User: What surface does this nanobody cover on its target, a bacterial DUF2442 domain-containing protein?

Target: MQRSNTPPPDVKAVRITEKRLTFDLEDGRTISVPLACYPTLMLATPRERAHFEICHSSVHWPKLDCDISSDGLLRGAPEARKYAEKAWRNRCHPAPRLIPEMAGKA

Starting nanobody: EVQLVESGGGVVQPGGSLRLSCAASGFTLSKSLMAWYRQAAGIERELIASIISIDFKLYVDSVKGRFTISRDNSENTMYLQMNSLRAEDTGLYYCARVAPSAGLTFYWGQGTLVTVSS

Co-folded model of the target and the binder:
């Protein structure tokens, strides 16, 4: 039996921390998932993460070419592997340094 | 202080297997973005595999199906199981912690040498 489901709820607000992605939905629900479920966002700078556009039930990050739907978040669907791999390769290859950058915290 | 210590490298024949270990201290490995890189002579260090979360283990095409990245949270250790080794897998293998801050910051181990020779 095929089930025709409720249309995905519109997104009211988005909050991103270093560890969590959170959508507030127009139907009153709030859903929060680990940011690691979306490597494209996790590997992005805070400024890139903060630059998004809400369009109905979807959120778009234009500088990251990343789209996340309320339905996807509600289903617990992580980012598709091919996009995660692309983001990882773009950010982590070639290696940015041969020695740790943290030596200069002072 | 963040420290990463690789071990398990050695000399192996083509088709053989090795298991590399990366023992971590100064941070919780299971909460971190971790990767394996390798460096062959005369070549820049290249990404080969990473583990971001239980659902995201990433591999370059040349090692897919042959290499498996994993971790043991109780030992704060990451592993790389390397099967069906080829001569082109020869190189110095580094584990890395990748810390997303204002950009990406990498913490490196000293490397462990893998030699695949007949």

Expert: It covers a largely helical surface with hydrophobic patches and several charged residues. With each chain numbered sequentially, the binder's CDR2 lays Ile52 and Phe56 around target Pro39, and Ser50 and Leu58 against target Trp88. In CDR3, Leu104 meets target Leu43 and Arg91, while framework Tyr37 hydrogen-bonds to the backbone of target Cys92. All structures and binding effects here are computed, not measured.

User: In the first trial, is F56W/F106R likely to harm binding?

Expert: Yes, it is predicted to be harmful. Binder Phe56 lies against target Cys37, Pro39, Pro78 and Ala84, and binder Phe106 against target Pro96. Tryptophan may be too bulky, but the variant cannot be placed reliably enough to tell. The starting sequence remains the working design.

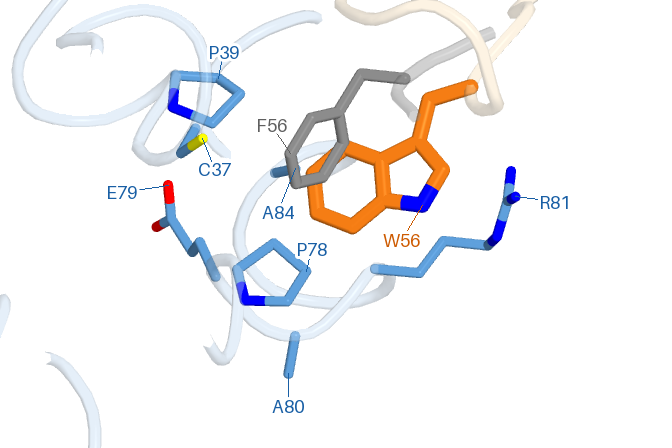
F56W is shown beside target Cys37, Pro39, Pro78 and Ala84, with the old side chain gray, the new one orange and target residues blue. Only one of the repeated predictions is pictured each time, with dashes for its possible hydrogen bonds; some don't hold up in repeat predictions, and the text doesn't count them.

User: Does L104G/F106Y weaken or strengthen the grip?

Expert: It weakens the predicted grip and is dropped. Glycine removes the side chain that met target Leu43 and Arg91 and may loosen the loop, while tyrosine adds a hydroxyl to the ring that met target Pro96. No dependable pose shows which matters.

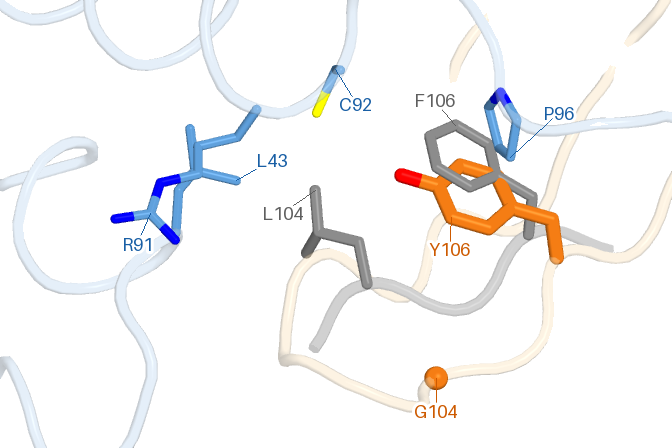
L104G and F106Y appear with target Leu43, Arg91, Cys92 and Pro96.

User: Relative to the working design, is L33I/L104I tighter or looser?

Expert: Tighter, by prediction, so both replacements carry forward. In CDR1, Ile33 keeps leucine's contact with target Leu43 and adds Met42 and Trp88. Binder Ile104 retains target Arg91 but leaves Leu43. Isoleucine branches closer to the backbone, which may fit the hydrophobic patch by position 33 better, though neither replacement is tested alone.

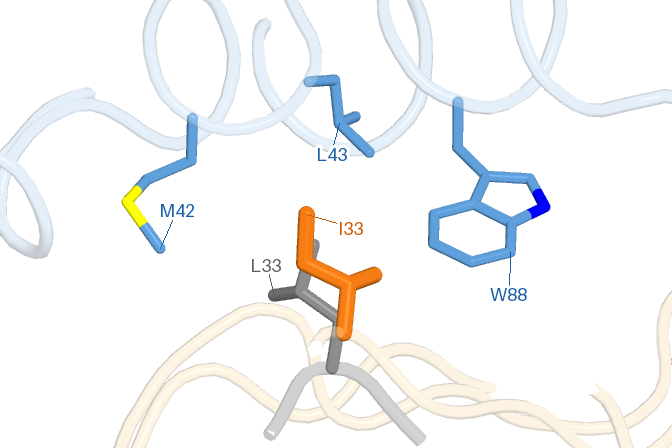
L33I is shown with target Met42, Leu43 and Trp88.

User: Would K57Y/F106D count as affinity-maturing?

Expert: No, computed affinity erodes sharply. Binder Lys57 hydrogen-bonds to target Arg81 through its backbone, which tyrosine could also do in principle. Binder Phe106 now rests on target Cys92, where a charged aspartate may be costly to bury. The variant's own contacts are too uncertain to confirm this.

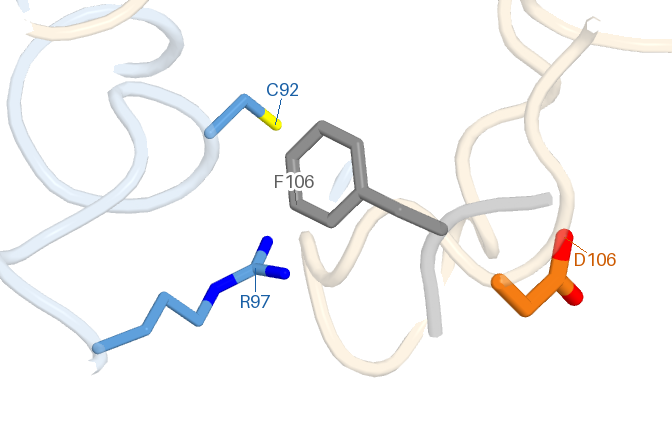
F106D is laid onto the earlier design's pose near target Cys92 and Arg97.

User: Is A35F/F56I/P100Y likely to hurt binding?

Expert: Yes, the expected harm is large, and no trustworthy pose emerges. Binder Ala35 sits against target Trp88, and binder Pro100 against target Leu43, Ala44 and Thr45, so aromatic rings could crowd both sites. Isoleucine also lacks the broad, flat face of binder Phe56.

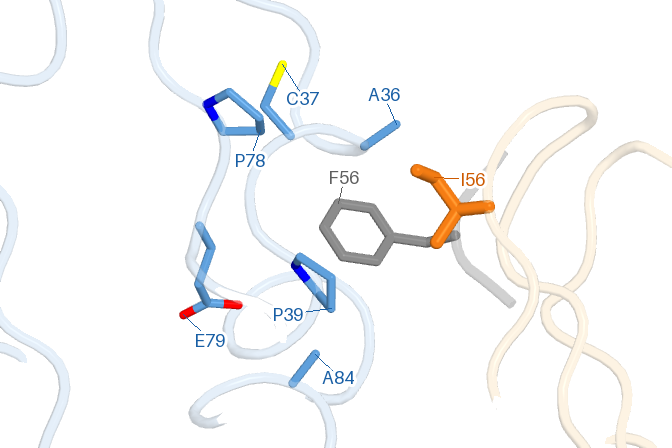
F56I is overlaid on the earlier design's pose among target Pro39, Pro78, Glu79 and Ala84.

User: Does L58I/V98I/I104L strengthen or weaken the hold?

Expert: Neither, the modelled hold is essentially unchanged, and the working design stays. Binder Ile58 keeps target Glu85 and Trp88 but loses Ala84, binder residue 98 trades target Trp88 for Cys92, and binder Leu104 still meets target Arg91. These similar hydrophobic side chains seem merely to redistribute the packing.

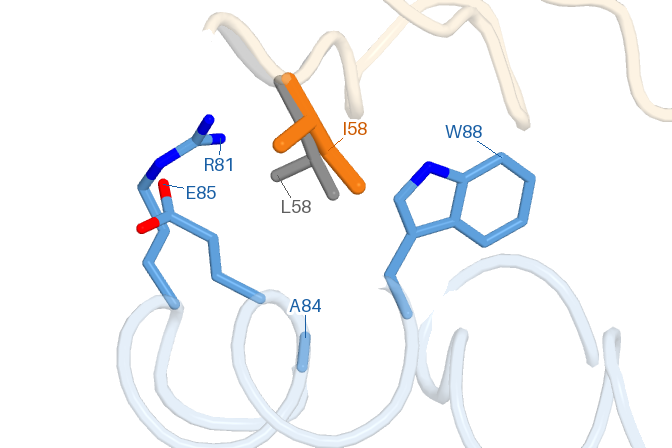
L58I appears with target Arg81, Ala84, Glu85 and Trp88.

User: Is the P100I/S101D variant a tighter or looser binder?

Expert: It is predicted to be tighter and becomes the working design. Binder Ile100 keeps target Leu43 but loses Ala44 and Thr45, while binder Asp101, like the serine, only grazes target Thr45 and Pro46. Elsewhere, binder Tyr37 and Leu47 gain packing on target Cys92, and binder Ser50 regains a hydrogen bond to target Trp88, although other Trp88 contacts go. The local contacts do not explain the gain; removing proline may let the loop settle differently.

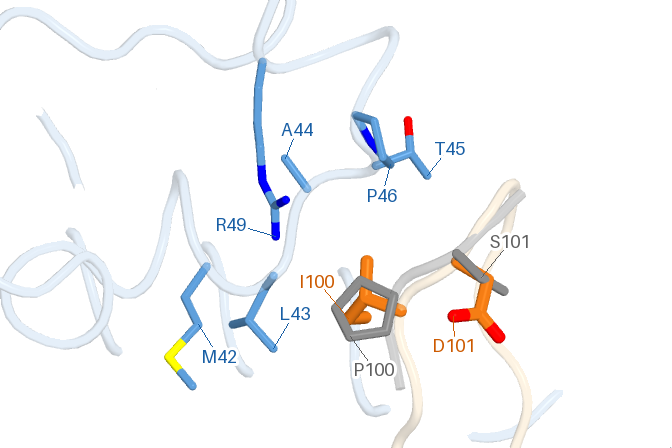
P100I and S101D are shown near target Leu43, Ala44, Thr45 and Pro46.

User: Would D101S/F106Y mature affinity?

Expert: No, predicted affinity falls. Binder Tyr106 exchanges packing on target Cys92 and Pro94 for hydrogen bonds to the backbone of target Arg91 and His93, while binder residue 101 stays peripheral. New hydrogen bonds may not repay lost packing, but giving up the aspartate could also matter.

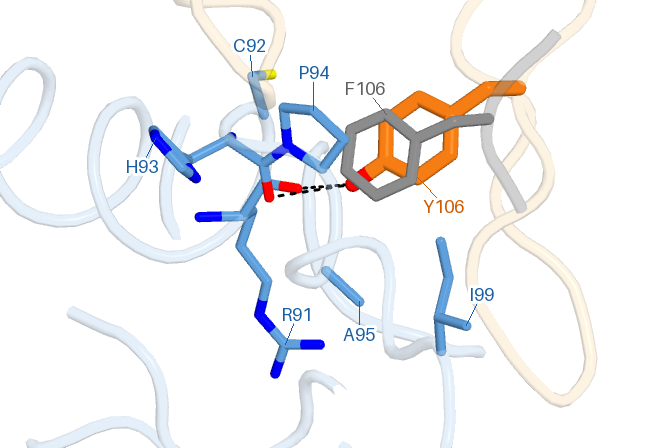
F106Y appears beside target Arg91, Cys92, His93 and Pro94.

User: Is F56L/L58T/I104L likely to be harmful?

Expert: Yes, binding is expected to suffer, and the pose shifts. Binder Leu56 touches target Arg81 instead of the patch around Pro39 and Pro78. Binder Thr58 keeps target Trp88 but loses Arg81 and Glu85, while binder Leu104 stays on target Arg91. The smaller CDR2 side chains probably cover this surface less well.

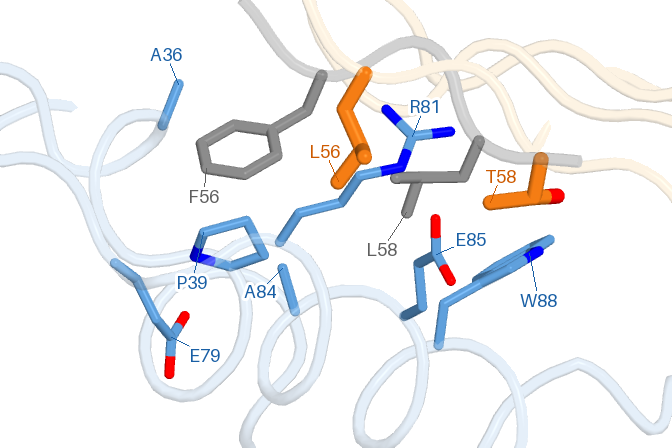
F56L and L58T are shown with target Pro39, Arg81, Glu85 and Trp88.

User: Does L58Y/A102G weaken or strengthen the grip?

Expert: It greatly weakens the computed grip. Binder Tyr58 keeps target Glu85 and Trp88 but trades Arg81 for Arg89, and binder residue 102 remains at the fringe. The binder shifts, its Ile33 losing target Leu43 and its Phe56 losing target Cys37. The larger ring may displace CDR2, though glycine's flexibility could contribute.

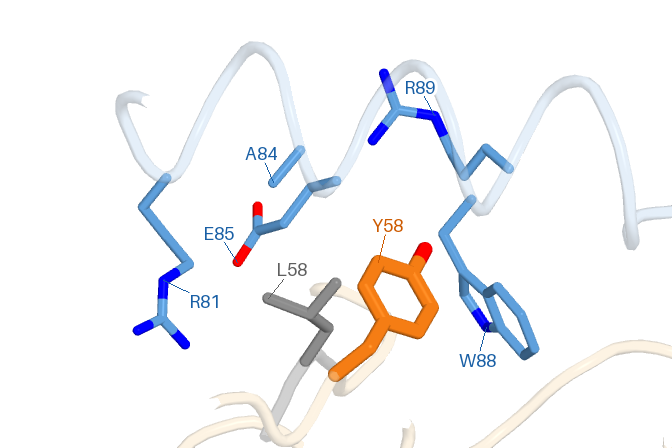
L58Y appears among target Arg81, Glu85, Trp88 and Arg89.

User: Against the working design, is L58I/I100V/I104L tighter or looser?

Expert: Looser, in the predictions. Binder Ile58 loses target Arg81, binder Val100 keeps target Leu43 and adds Thr45, and binder Leu104 retains target Arg91. The pose also moves, costing binder Tyr37 its packing on target Cys92 and Pro94, which may matter more than these modest local changes.

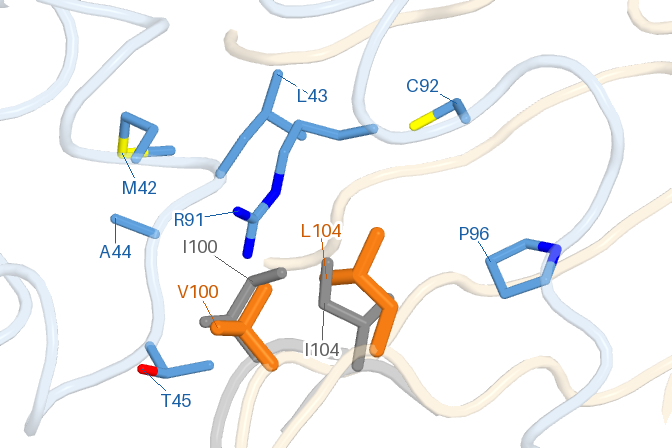
I100V and I104L are shown with target Leu43, Thr45, Arg91 and Cys92.

User: Would D55Y/A102D/F106R be an affinity-maturing change?

Expert: No, modelled affinity stays flat, so it is not adopted. Binder Tyr55 swaps a backbone hydrogen bond to target Arg81 for packing on Ala36, Cys37 and Pro78. Binder Arg106 keeps target Pro94, leaves Cys92 and hydrogen-bonds to the backbone of Arg91 and His93. Binder Asp102 hardly reaches the target. Gains and losses may cancel.

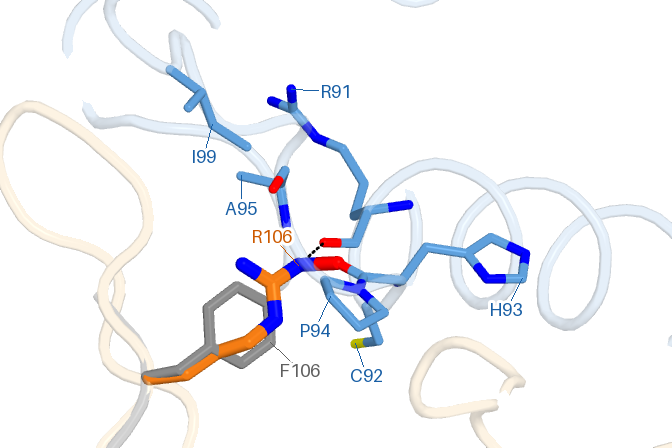
F106R appears beside target Arg91, Cys92, His93 and Pro94.

User: Is L58I/Y59G likely to damage binding?

Expert: No, it is predicted to be neutral, and the working design stands. Binder Ile58 trades target Arg81 for Ala84 while keeping Glu85 and Trp88. Binder Tyr59 only brushes the target, which may be why its ring can go. The pose shifts, and binder Tyr37 takes over from Ser50 in hydrogen-bonding to target Trp88.

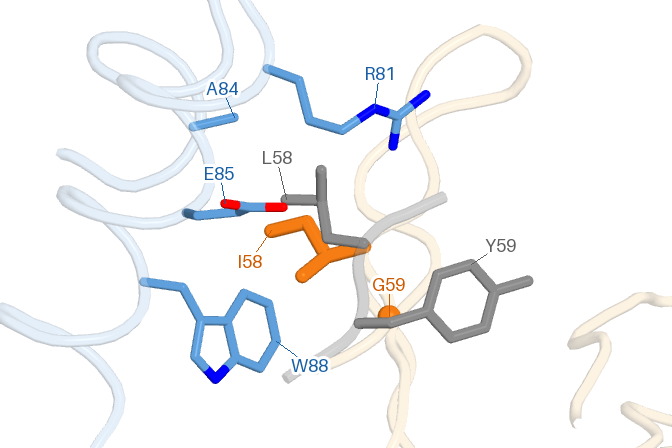
L58I and Y59G are shown with target Arg81, Ala84, Glu85 and Trp88.

User: Does D55P/L58I strengthen or weaken the hold?

Expert: It weakens the expected hold. Binder Pro55 loses the backbone hydrogen bond to target Arg81 and offers little packing in return, while binder Ile58 also leaves that arginine. Since L58I appeared in two neutral trials, proline's constrained backbone is the likelier cause, though this is not isolated.

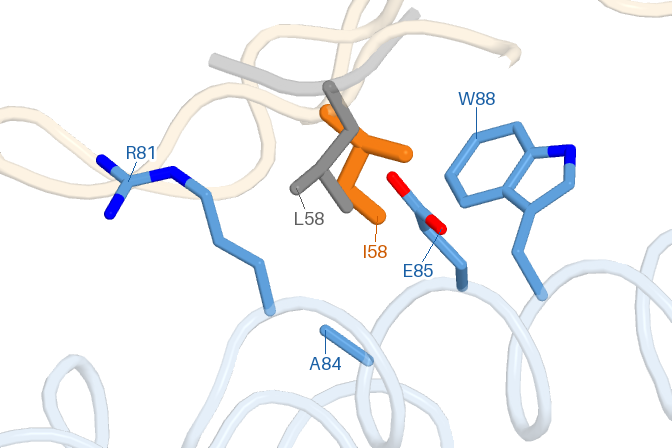
L58I is drawn near target Arg81, Ala84, Glu85 and Trp88.

User: Is S50A/I52A tighter or looser than the working design?

Expert: Far looser, as modelled. Binder Ala50 still touches target Trp88 but has no hydroxyl to hydrogen-bond with it. Binder Ala52 keeps target Met42 but loses Pro39, and the pose slides. Trimming both side chains plausibly removes support that seats CDR2.

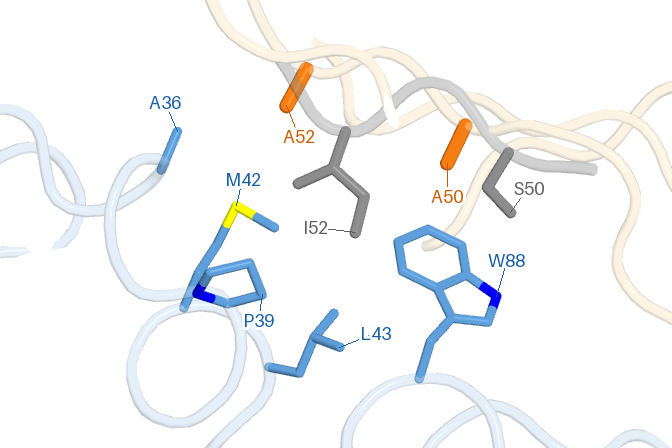
S50A and I52A appear with target Pro39, Met42, Leu43 and Trp88.

User: Would K31S/I54S/D55V mature affinity?

Expert: Yes, predicted affinity improves, and all three replacements join the working design. Binder Val55 gives up the backbone hydrogen bond to target Arg81 and packs against Ala36 and Pro78, a nonpolar spot that may suit it better than aspartate. Binder Ser53 gains a hydrogen bond to the backbone of target Ala36. Binder Ser54 only skims that alanine and binder Ser31 makes no lasting contact, yet either could help indirectly.

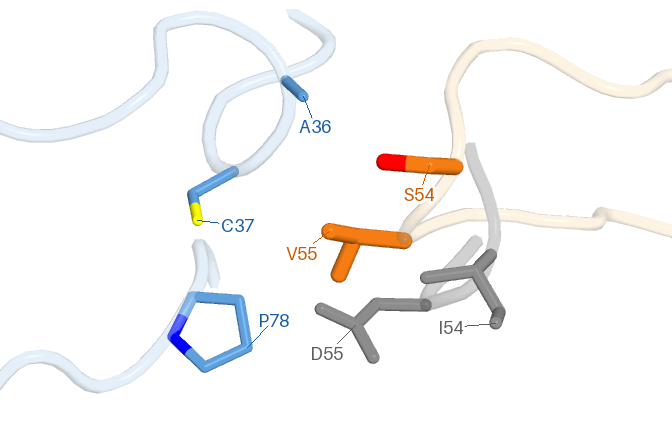
D55V and I54S are shown beside target Ala36, Cys37 and Pro78.

User: Is F56R/I100F likely to harm binding?

Expert: Yes, severely, and the predicted pose is different altogether. Binder Arg56 leaves the patch around target Pro39 for Cys92 and Pro94, while binder residue 100 moves from target Leu43 and Thr45 to Ala84, Glu85 and Trp88. A charge in a largely nonpolar site, extra bulk in CDR3, or both may disfavor the earlier arrangement.

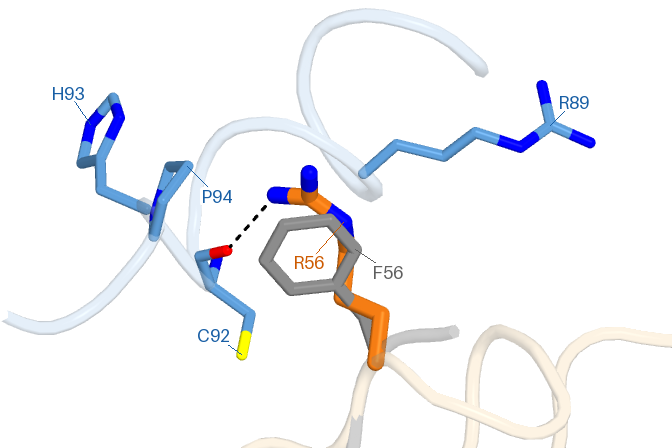
F56R is shown near target Cys92 and Pro94, with the old binder laid onto the new pose.

User: Does S53T/F56I/Y107F weaken or strengthen the grip?

Expert: It weakens the computed grip greatly. Binder Ile56 keeps only target Pro39, losing Cys37, Pro78, Glu79 and Ala84. Binder Thr53 still touches target Ala36 but loses the hydrogen bond, and binder Val55 leaves that alanine too. Binder residue 107 has no consistent contact either way, so the damage probably lies in CDR2.

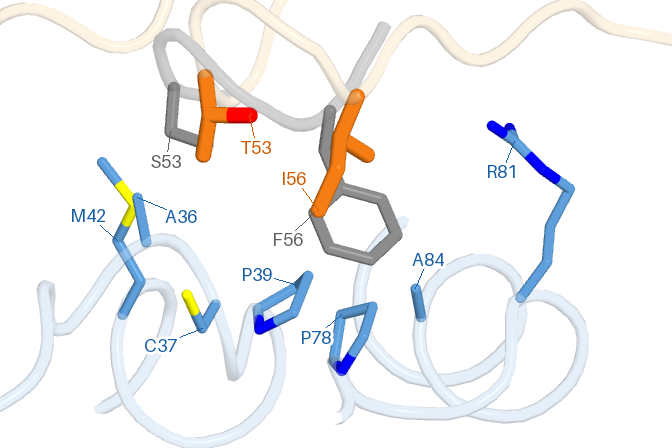
F56I and S53T appear with target Ala36, Cys37, Pro39, Pro78 and Ala84.

User: Which design comes out best overall?

Expert: The one carrying K31S/L33I/I54S/D55V/P100I/S101D/L104I. It is predicted to bind far better than the start, with a confidently modelled interface.

Final nanobody: EVQLVESGGGVVQPGGSLRLSCAASGFTLSSSIMAWYRQAAGIERELIASIISSVFKLYVDSVKGRFTISRDNSENTMYLQMNSLRAEDTGLYYCARVAIDAGITFYWGQGTLVTVSS

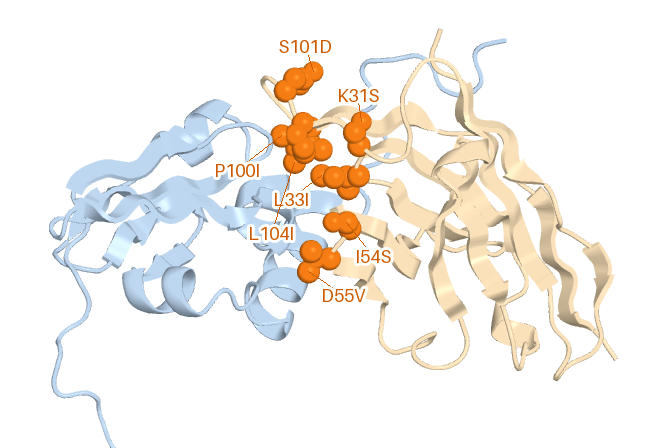
The final complex is shown with the target pale blue, the binder pale orange and side chains that differ from the start as orange spheres.

User: What does this target want from a binder?

Expert: The predictions favor closely fitted hydrophobic packing centered on CDR2, although replacements came in groups, so single-position preferences are inferences. Binder Phe56 spans target Cys37, Pro39, Pro78, Glu79 and Ala84, and every trial replacing it fared worse. Around it, aliphatic side chains are favored: binder Ile52 on target Pro39, binder Val55 on target Ala36 and Pro78, and binder Leu58 on target Glu85 and Trp88. Small serines at binder positions 50 and 53 hydrogen-bond to target Trp88 and the Ala36 backbone, respectively.

Beyond CDR2, the predictions favor binder Ile33 and Ile100 on target Leu43, binder Ile104 on target Arg91, and binder Tyr37 and Phe106 at target Cys92. On the binder, they argue against trimming positions 50 and 52 together, proline at 55, threonine or tyrosine at 58, aromatic rings at 100, tyrosine or aspartate at 106, and above all giving up phenylalanine at 56.